# Minibinder variants against a plant peptidylprolyl isomerase

The target is a peptidylprolyl isomerase from Mesangiospermae.

Target sequence: MKASLLFLFLLGCTLIYAKTTKDVTELQIGVTGRPASCDIQAHKGDRIKVHYRGKLTDGTVFDSSFERGDPIEFELGAGQVIKGWDQGLLGMCVGEKRKLKIPAKLGYGPQGSPPTIPGGATLIFDTELVSVNGKPSSGGNSNDVDDSEL

Starting minibinder: MKLDLDLSEEEVKEIVEEIREKYGLSKEMAENIVKLILRFREYYKNNPDILDVVEEKIKQAEEDKKKYGNAMFIRIQGLFQFLVLKDLLKER

Co-folded model of the target and the binder:
């Protein structure tokens, strides 16, 4: 009873720890979804629209553009967002999904953004590239082409 | 000013519903906002100027919105947490 309950509690803590993402020291980029074709890619200087969901390493979601229905728009590589985004979204195809694990040095640093982002926090972003320079995925649907001549 | 955010489970549920309605957020996001605020309650107790800090962060977000549009969300994280915290501190 006593040792068994404590042991199960410790196992539960271990299982919870095993489910969370550990901190990283370098940017990690994982492609989690690819479009059927990569017709349009984001390069430095492009104006891009991105959907995202941001989490801490314990799985706590601190922000999401999906629920707002309003992707953020910014100039890639221009310092308009945190460094982990400017580096991690380069070369993204429209329609591509990436998971970024961003060390604090490429995020909000050792000071964080209190009281909401702890100092030294690793950030996890699920991202989806919506458009580059106002151009979404072409899709090949004839109704989505500007019907008029080329 | 009392910064004791020792909220009951029922009080948390009520606050979550108020946040959902006021800011148009999902239940999950509203719950995570409250979780983050409660995670930092010792910080609030030890920082009597926290309302001023929160108001300055909201002002910075508004200024960043003028310059960067909605990219301000990835410049200044926690706008909704600041807004909710401001409301809670003014009610207490």
């Amino acid at each position: 009873m006593k040792a068994s309950l404590l042991f199960l509690f410790l196992l539960g803590c271990t299982l919870i720890y095993a489910k969370t993402t550990k901190d990283v020291t370098e940017l990690q980029i994982g492609v989690t979804g690819r479009p059927a074709s990569c017709d349009i890619q984001a390069h430095k200087g492009d104006r891009i629209k991105v959907h995202y969901r941001g989490k801490l390493t314990d799985g706590t979601v601190f922000d999401s553009s999906f629920e707002r229905g309003d992707p953020i728009e910014f100039e890639l590589g221009a310092g308009q967002v945190i460094k982990g985004w400017d580096q991690g979204l380069l070369g993204m195809c429209v329609g591509e999904k990436r998971k970024l694990k961003i060390p604090a040095k490429l995020g909000y640093g050792p000071q964080g953004s209190p009281p909401t982002i702890p100092g030294g926090a690793t950030l996890i972003f699920d991202t989806e590239l919506v458009s580059v320079n106002g151009k979404p995925s072409s899709g090949g649907n004839s109704n989505d082409v500007d019907d008029s001549e080329l | 000013m009392k910064l004791d955010l020792d909220l009951s489970e029922e009080e948390v549920k009520e606050i979550v519903e108020e946040i959902r309605e006021k800011y148009g957020l999902s239940k999950e996001m509203a719950e995570n906002i409250v979780k983050l605020i409660l995670r930092f309650r010792e910080y609030y107790k030890n920082n009597p100027d926290i309302l001023d800090v929160v108001e300055e962060k909201i002002k910075q977000a508004e200024e960043d919105k003028k310059k960067y549009g909605n990219a301000m969300f990835i410049r200044i994280q926690g706008l909704f947490q600041f807004l909710v915290l401001k409301d809670l501190l003014k009610e207490r």

All structures and binding outcomes here are computed predictions, with no measurements behind them.

## Helices 5, 4 and 2 against the target

Gln81Arg replaces a glutamine in binder helix 5 that hydrogen-bonds to the backbone of target Phe62 and rests against Thr116. The replacement is predicted to be strongly affinity-reducing. No reliable bound structure emerges, possibly because arginine is too long, or its charge too costly to bury here.

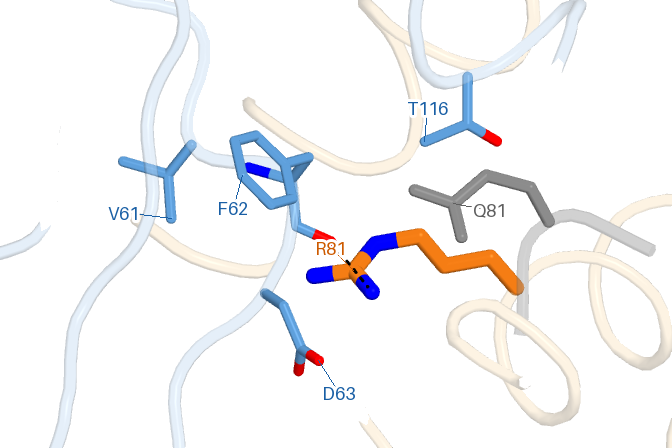
Gln81Arg near target Phe62 and Thr116, with the old side chain in gray, the new one in orange and target residues in blue. These views use one predicted model apiece and draw its polar contacts as dashes; the description keeps to bonds found in a majority of the models.

Ala71Arg changes a helix 4 alanine that only brushes target Ile72, Glu73, Phe74, Gln80 and Val81. When it is modeled, the complex is greatly destabilized. The binder cannot be placed with confidence, which suggests that alanine occupies a space too tight for arginine.

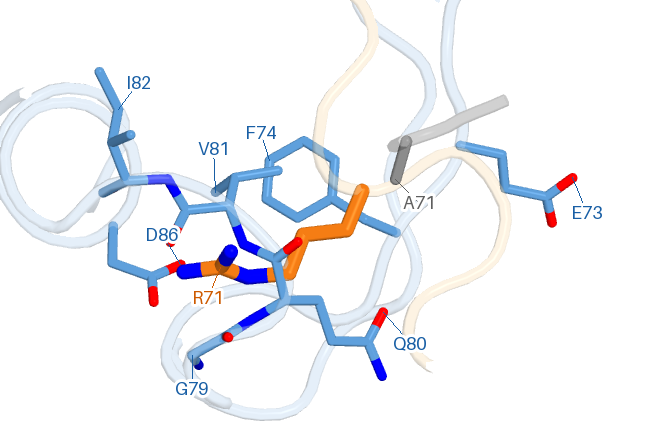
Ala71Arg laid onto the earlier design's pose, near target Glu73, Phe74, Gln80 and Val81.

Arg39Gly/Tyr43Met alters binder helix 2, where Arg39 forms a salt bridge with target Asp58 and Tyr43 lies against target Pro115. Set against the incumbent, still the starting design, its predicted binding is far inferior. No dependable pose results. Losing the charge pair, losing the ring against proline, or loosening the helix with glycine could each contribute.

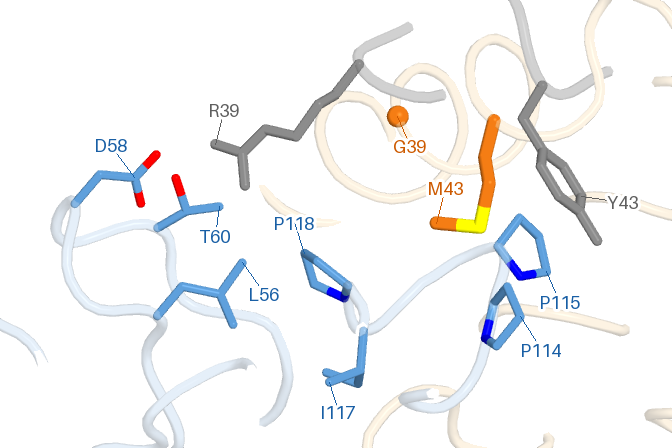
Arg39Gly/Tyr43Met laid onto the earlier design's pose, near target Asp58, Thr60 and Pro115.

Gln81Phe puts an aromatic ring in place of the glutamine that meets target Phe62 and Thr116. It is likely a major setback for predicted binding. The bound arrangement is again uncertain. Phenylalanine and arginine are both larger than glutamine, so the site may need a polar side chain of modest size.

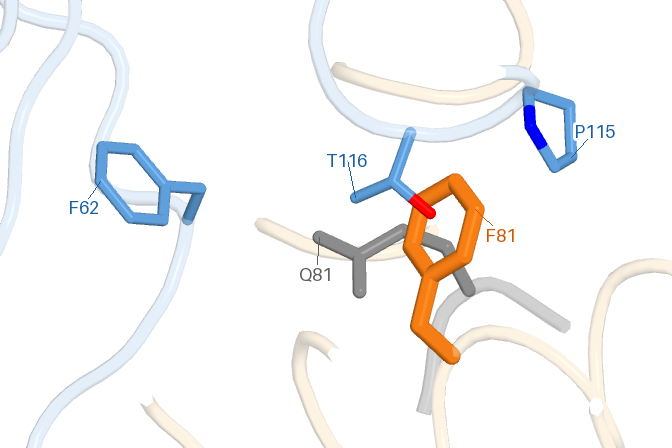
Gln81Phe beside target Phe62, Pro115 and Thr116.

## The junction of helices 4 and 5

Gln77Pro changes a residue in the binder's connecting loop that touches target Phe62, Tyr108 and Ile117. Under this variant, interaction with the target is expected to be favoured, and it becomes the incumbent. Proline keeps those contacts, adds target Ser113 and makes a backbone hydrogen bond to Thr116. Binder Lys57 gains a bond to the backbone of target Pro114, while binder Ser26 loses its bond to target Glu67. Proline may hold the loop in a shape that suits this largely nonpolar patch.

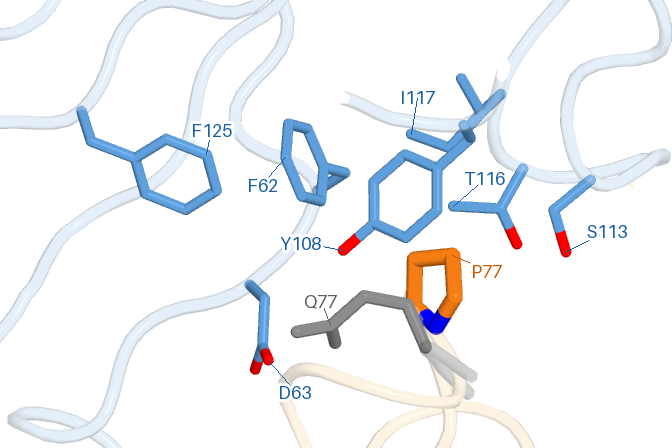
Gln77Pro among target Phe62, Tyr108, Ser113, Thr116 and Ile117.

Phe82Leu trims a helix 5 side chain that sits on target Pro115. The prediction classes it as affinity-enhancing, and it is carried forward with Pro77. Leucine still covers Pro115, and binder Ser26 regains target Glu67, although the new hydrogen bonds from binder Lys57 and Pro77 disappear. A smaller nonpolar group may let the binder settle more comfortably.

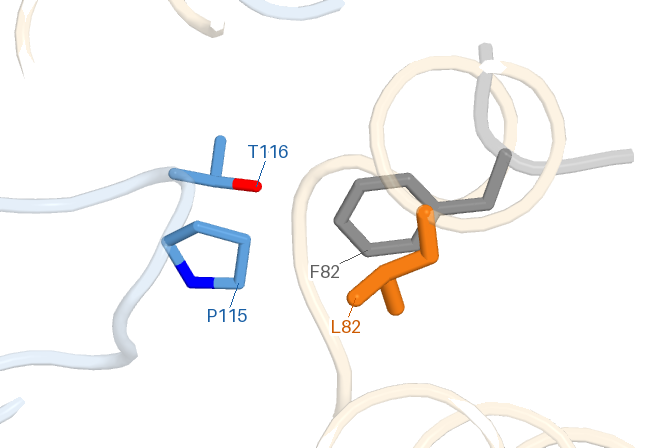
Phe82Leu beside target Pro115 and Thr116.

## The pocket under helix 4

Ile74Trp enlarges the binder residue nestled among target Tyr52, Ile72, Val81, Ile82, Trp85 and Phe125, whose backbone hydrogen-bonds to target Tyr108. When it is modeled, the complex is severely destabilized. Of those partners tryptophan keeps only Val81, and contacts shift elsewhere. The indole is probably too bulky for the pocket.

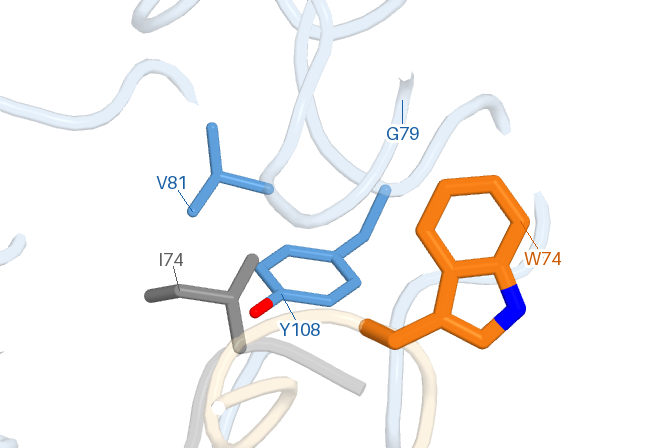
Ile74Trp with the old binder laid onto the new pose, near target Gly79, Val81 and Tyr108.

## Helix 2 and the binder's loops

Leu25Ser/Arg39Lys changes a loop leucine that grazes target Glu67, and the arginine that pairs with target Asp58 and hydrogen-bonds to Thr60. Its computed binding is about the same as that of the incumbent, which stays. Ser25 makes no lasting contact, while Lys39 keeps the salt bridge without the Thr60 bond. Either positive side chain appears to serve.

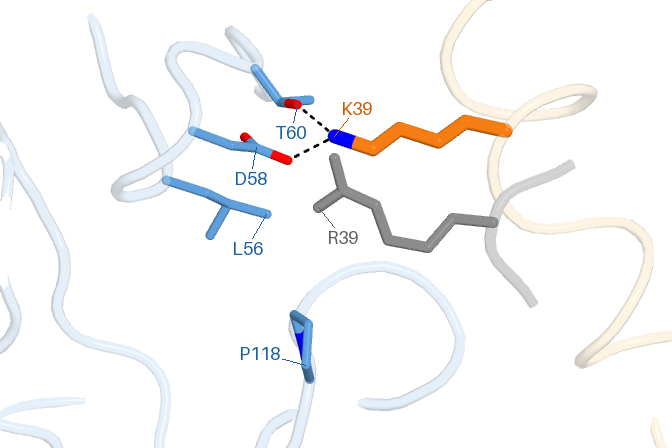
Arg39Lys beside target Asp58 and Thr60.

Leu36Ile/Gly78Gln replaces a helix 2 leucine lying on target Thr60 and Phe62, and a loop glycine in faint contact with target Phe62 and Thr116. The pair is likely a large setback for modeled binding. Ile36 retains only Phe62, Gln78 hydrogen-bonds to target Ser113, and binder Met29 leaves Phe62. Beta branching in the helix or crowding in the loop could be responsible, and this design cannot separate them.

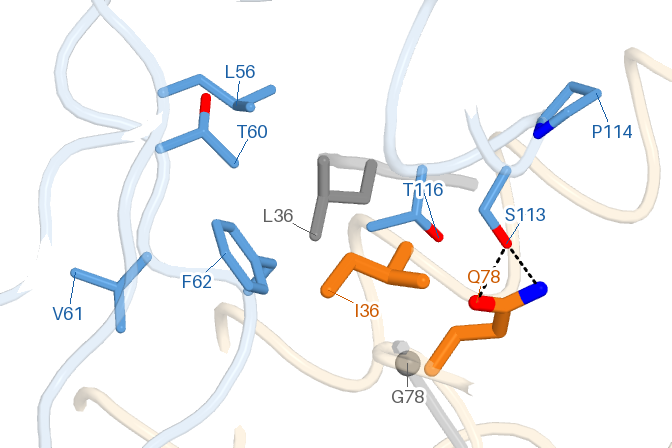
Leu36Ile/Gly78Gln near target Thr60, Phe62, Ser113 and Thr116.

Pro77Met exchanges the loop proline, which in the incumbent meets target Tyr108, Ser113 and Ile117. Under this variant, interaction is predicted to be heavily disfavoured. No trustworthy pose remains. Lost rigidity alone seems insufficient, since glutamine supports a bound pose here, so methionine may also fit the space poorly.

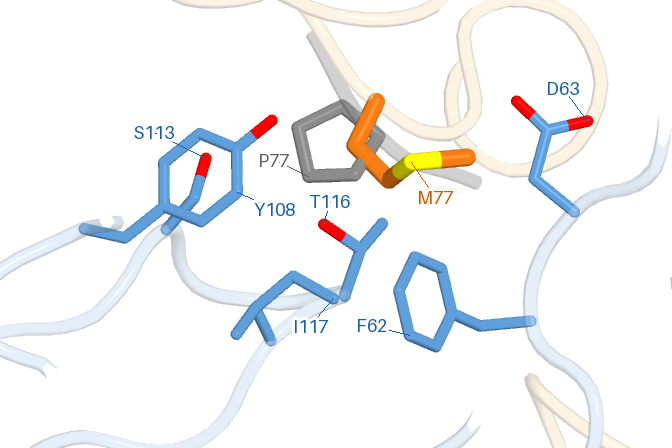
Pro77Met among target Phe62, Tyr108, Ser113 and Ile117.

Lys35Arg swaps positive side chains at a helix 2 position that only skims target Thr60. The replacement is predicted to be roughly affinity-neutral and is not kept. Arginine touches Thr60 just as lightly, as might be expected of a peripheral position.

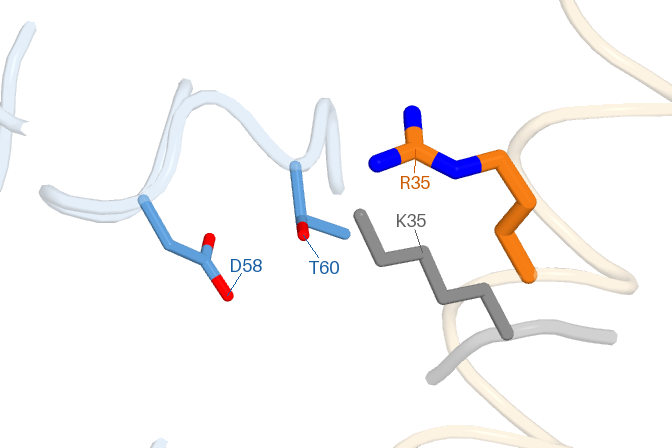
Lys35Arg near target Asp58 and Thr60.

## Around target Glu67 and Arg68

Leu79Tyr/Phe80Tyr alters binder helix 5, where Leu79 has no persistent target contact and Phe80 leans on target Arg68. When the pair is modeled, the complex is stabilized, and both replacements join the incumbent. Tyr79 still lacks a steady partner, and Tyr80 stays on Arg68. Binder Met29 now reaches Arg68 too, and binder Asn32 bonds to the backbone of target Val61. Target Glu67, however, loses binder Ser26 and lies near the like-charged binder Glu28. These mixed changes neither explain the gain clearly nor credit either tyrosine alone.

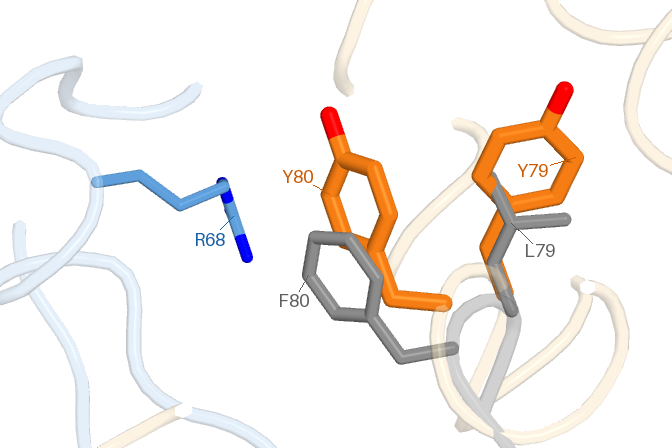
Leu79Tyr/Phe80Tyr with target Arg68.

Glu28Phe/Leu36Met replaces that helix 2 glutamate near target Glu67, along with the leucine on target Phe62. Compared with the incumbent, its predicted binding is inferior. Phe28 rests on Glu67 and Met36 keeps Phe62, but binder Met29 loses target Arg68. Any relief of charge repulsion may be outweighed by a nonpolar ring beside an acid, or by methionine's flexibility.

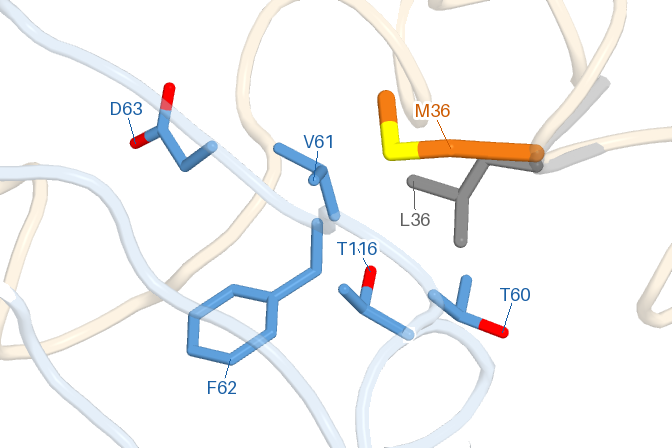
Leu36Met near target Thr60, Val61 and Phe62.

## Nonpolar contacts of helices 2 and 4

Phe40Met removes a helix 2 ring that contacts target Leu56 and Pro118. It is likely a setback for predicted binding. Methionine meets target Pro115 instead, and binder Asn32 loses its bond to target Val61. A broad, rigid ring probably fills this site better than a flexible chain.

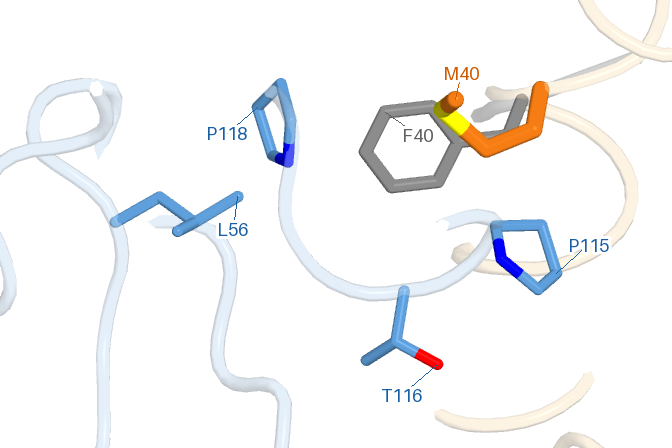
Phe40Met among target Leu56, Pro115 and Pro118.

Ile74Leu puts an isomer in place of the helix 4 isoleucine in the target pocket lined by Tyr52, Trp85 and their neighbours. Under this variant, interaction is expected to be essentially unaffected, and the incumbent stays. Leucine reproduces the pocket contacts and the backbone bond to target Tyr108, suggesting that size and aliphatic character matter more here than branching.

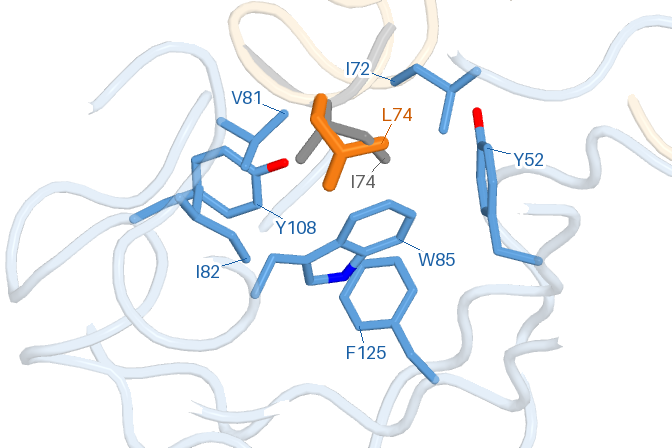
Ile74Leu among target Tyr52, Ile72, Val81, Ile82, Trp85, Tyr108 and Phe125.

## The whole interface

The best design carries Gln77Pro/Leu79Tyr/Phe80Tyr/Phe82Leu. Its predicted binding ranks far above that of the start, and its interface is modeled with confidence.

Final sequence: MKLDLDLSEEEVKEIVEEIREKYGLSKEMAENIVKLILRFREYYKNNPDILDVVEEKIKQAEEDKKKYGNAMFIRIPGYYQLLVLKDLLKER

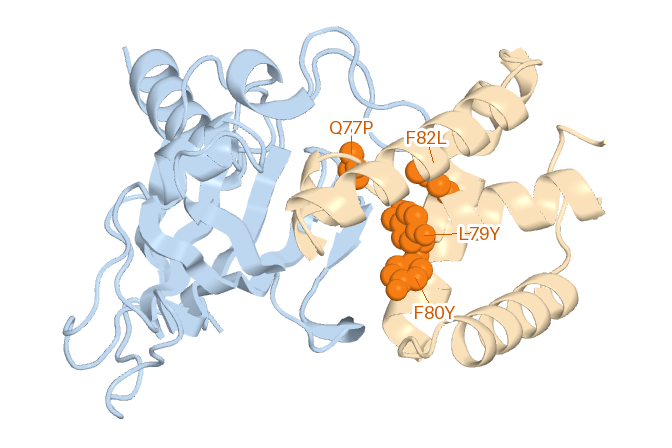
The final complex, with the target in pale blue, the binder in pale orange and side chains that differ from the start as orange spheres.

## What this target wants from a binder

At the centre, the predictions favor isoleucine or leucine at binder position 74, filling the hydrophobic pocket with its backbone bonded to target Tyr108. Nearby they favor proline at 77 against target Tyr108 and Ile117, glutamine at 81 by target Thr116, and leucine over phenylalanine at 82 on target Pro115. Tyrosines at 79 and 80 are supported only as a pair.

Along binder helix 2, they favor phenylalanine at 40 against target Leu56 and Pro118. A positive charge at 39 facing target Asp58, and leucine at 36 on target Phe62, also look worth keeping, although that evidence comes from paired replacements.

The predictions argue most strongly against tryptophan at binder position 74, arginine at 71, arginine or phenylalanine at 81, and methionine at 77. As binder Ala71 suggests, a residue that hardly contacts the target may still have no room to grow.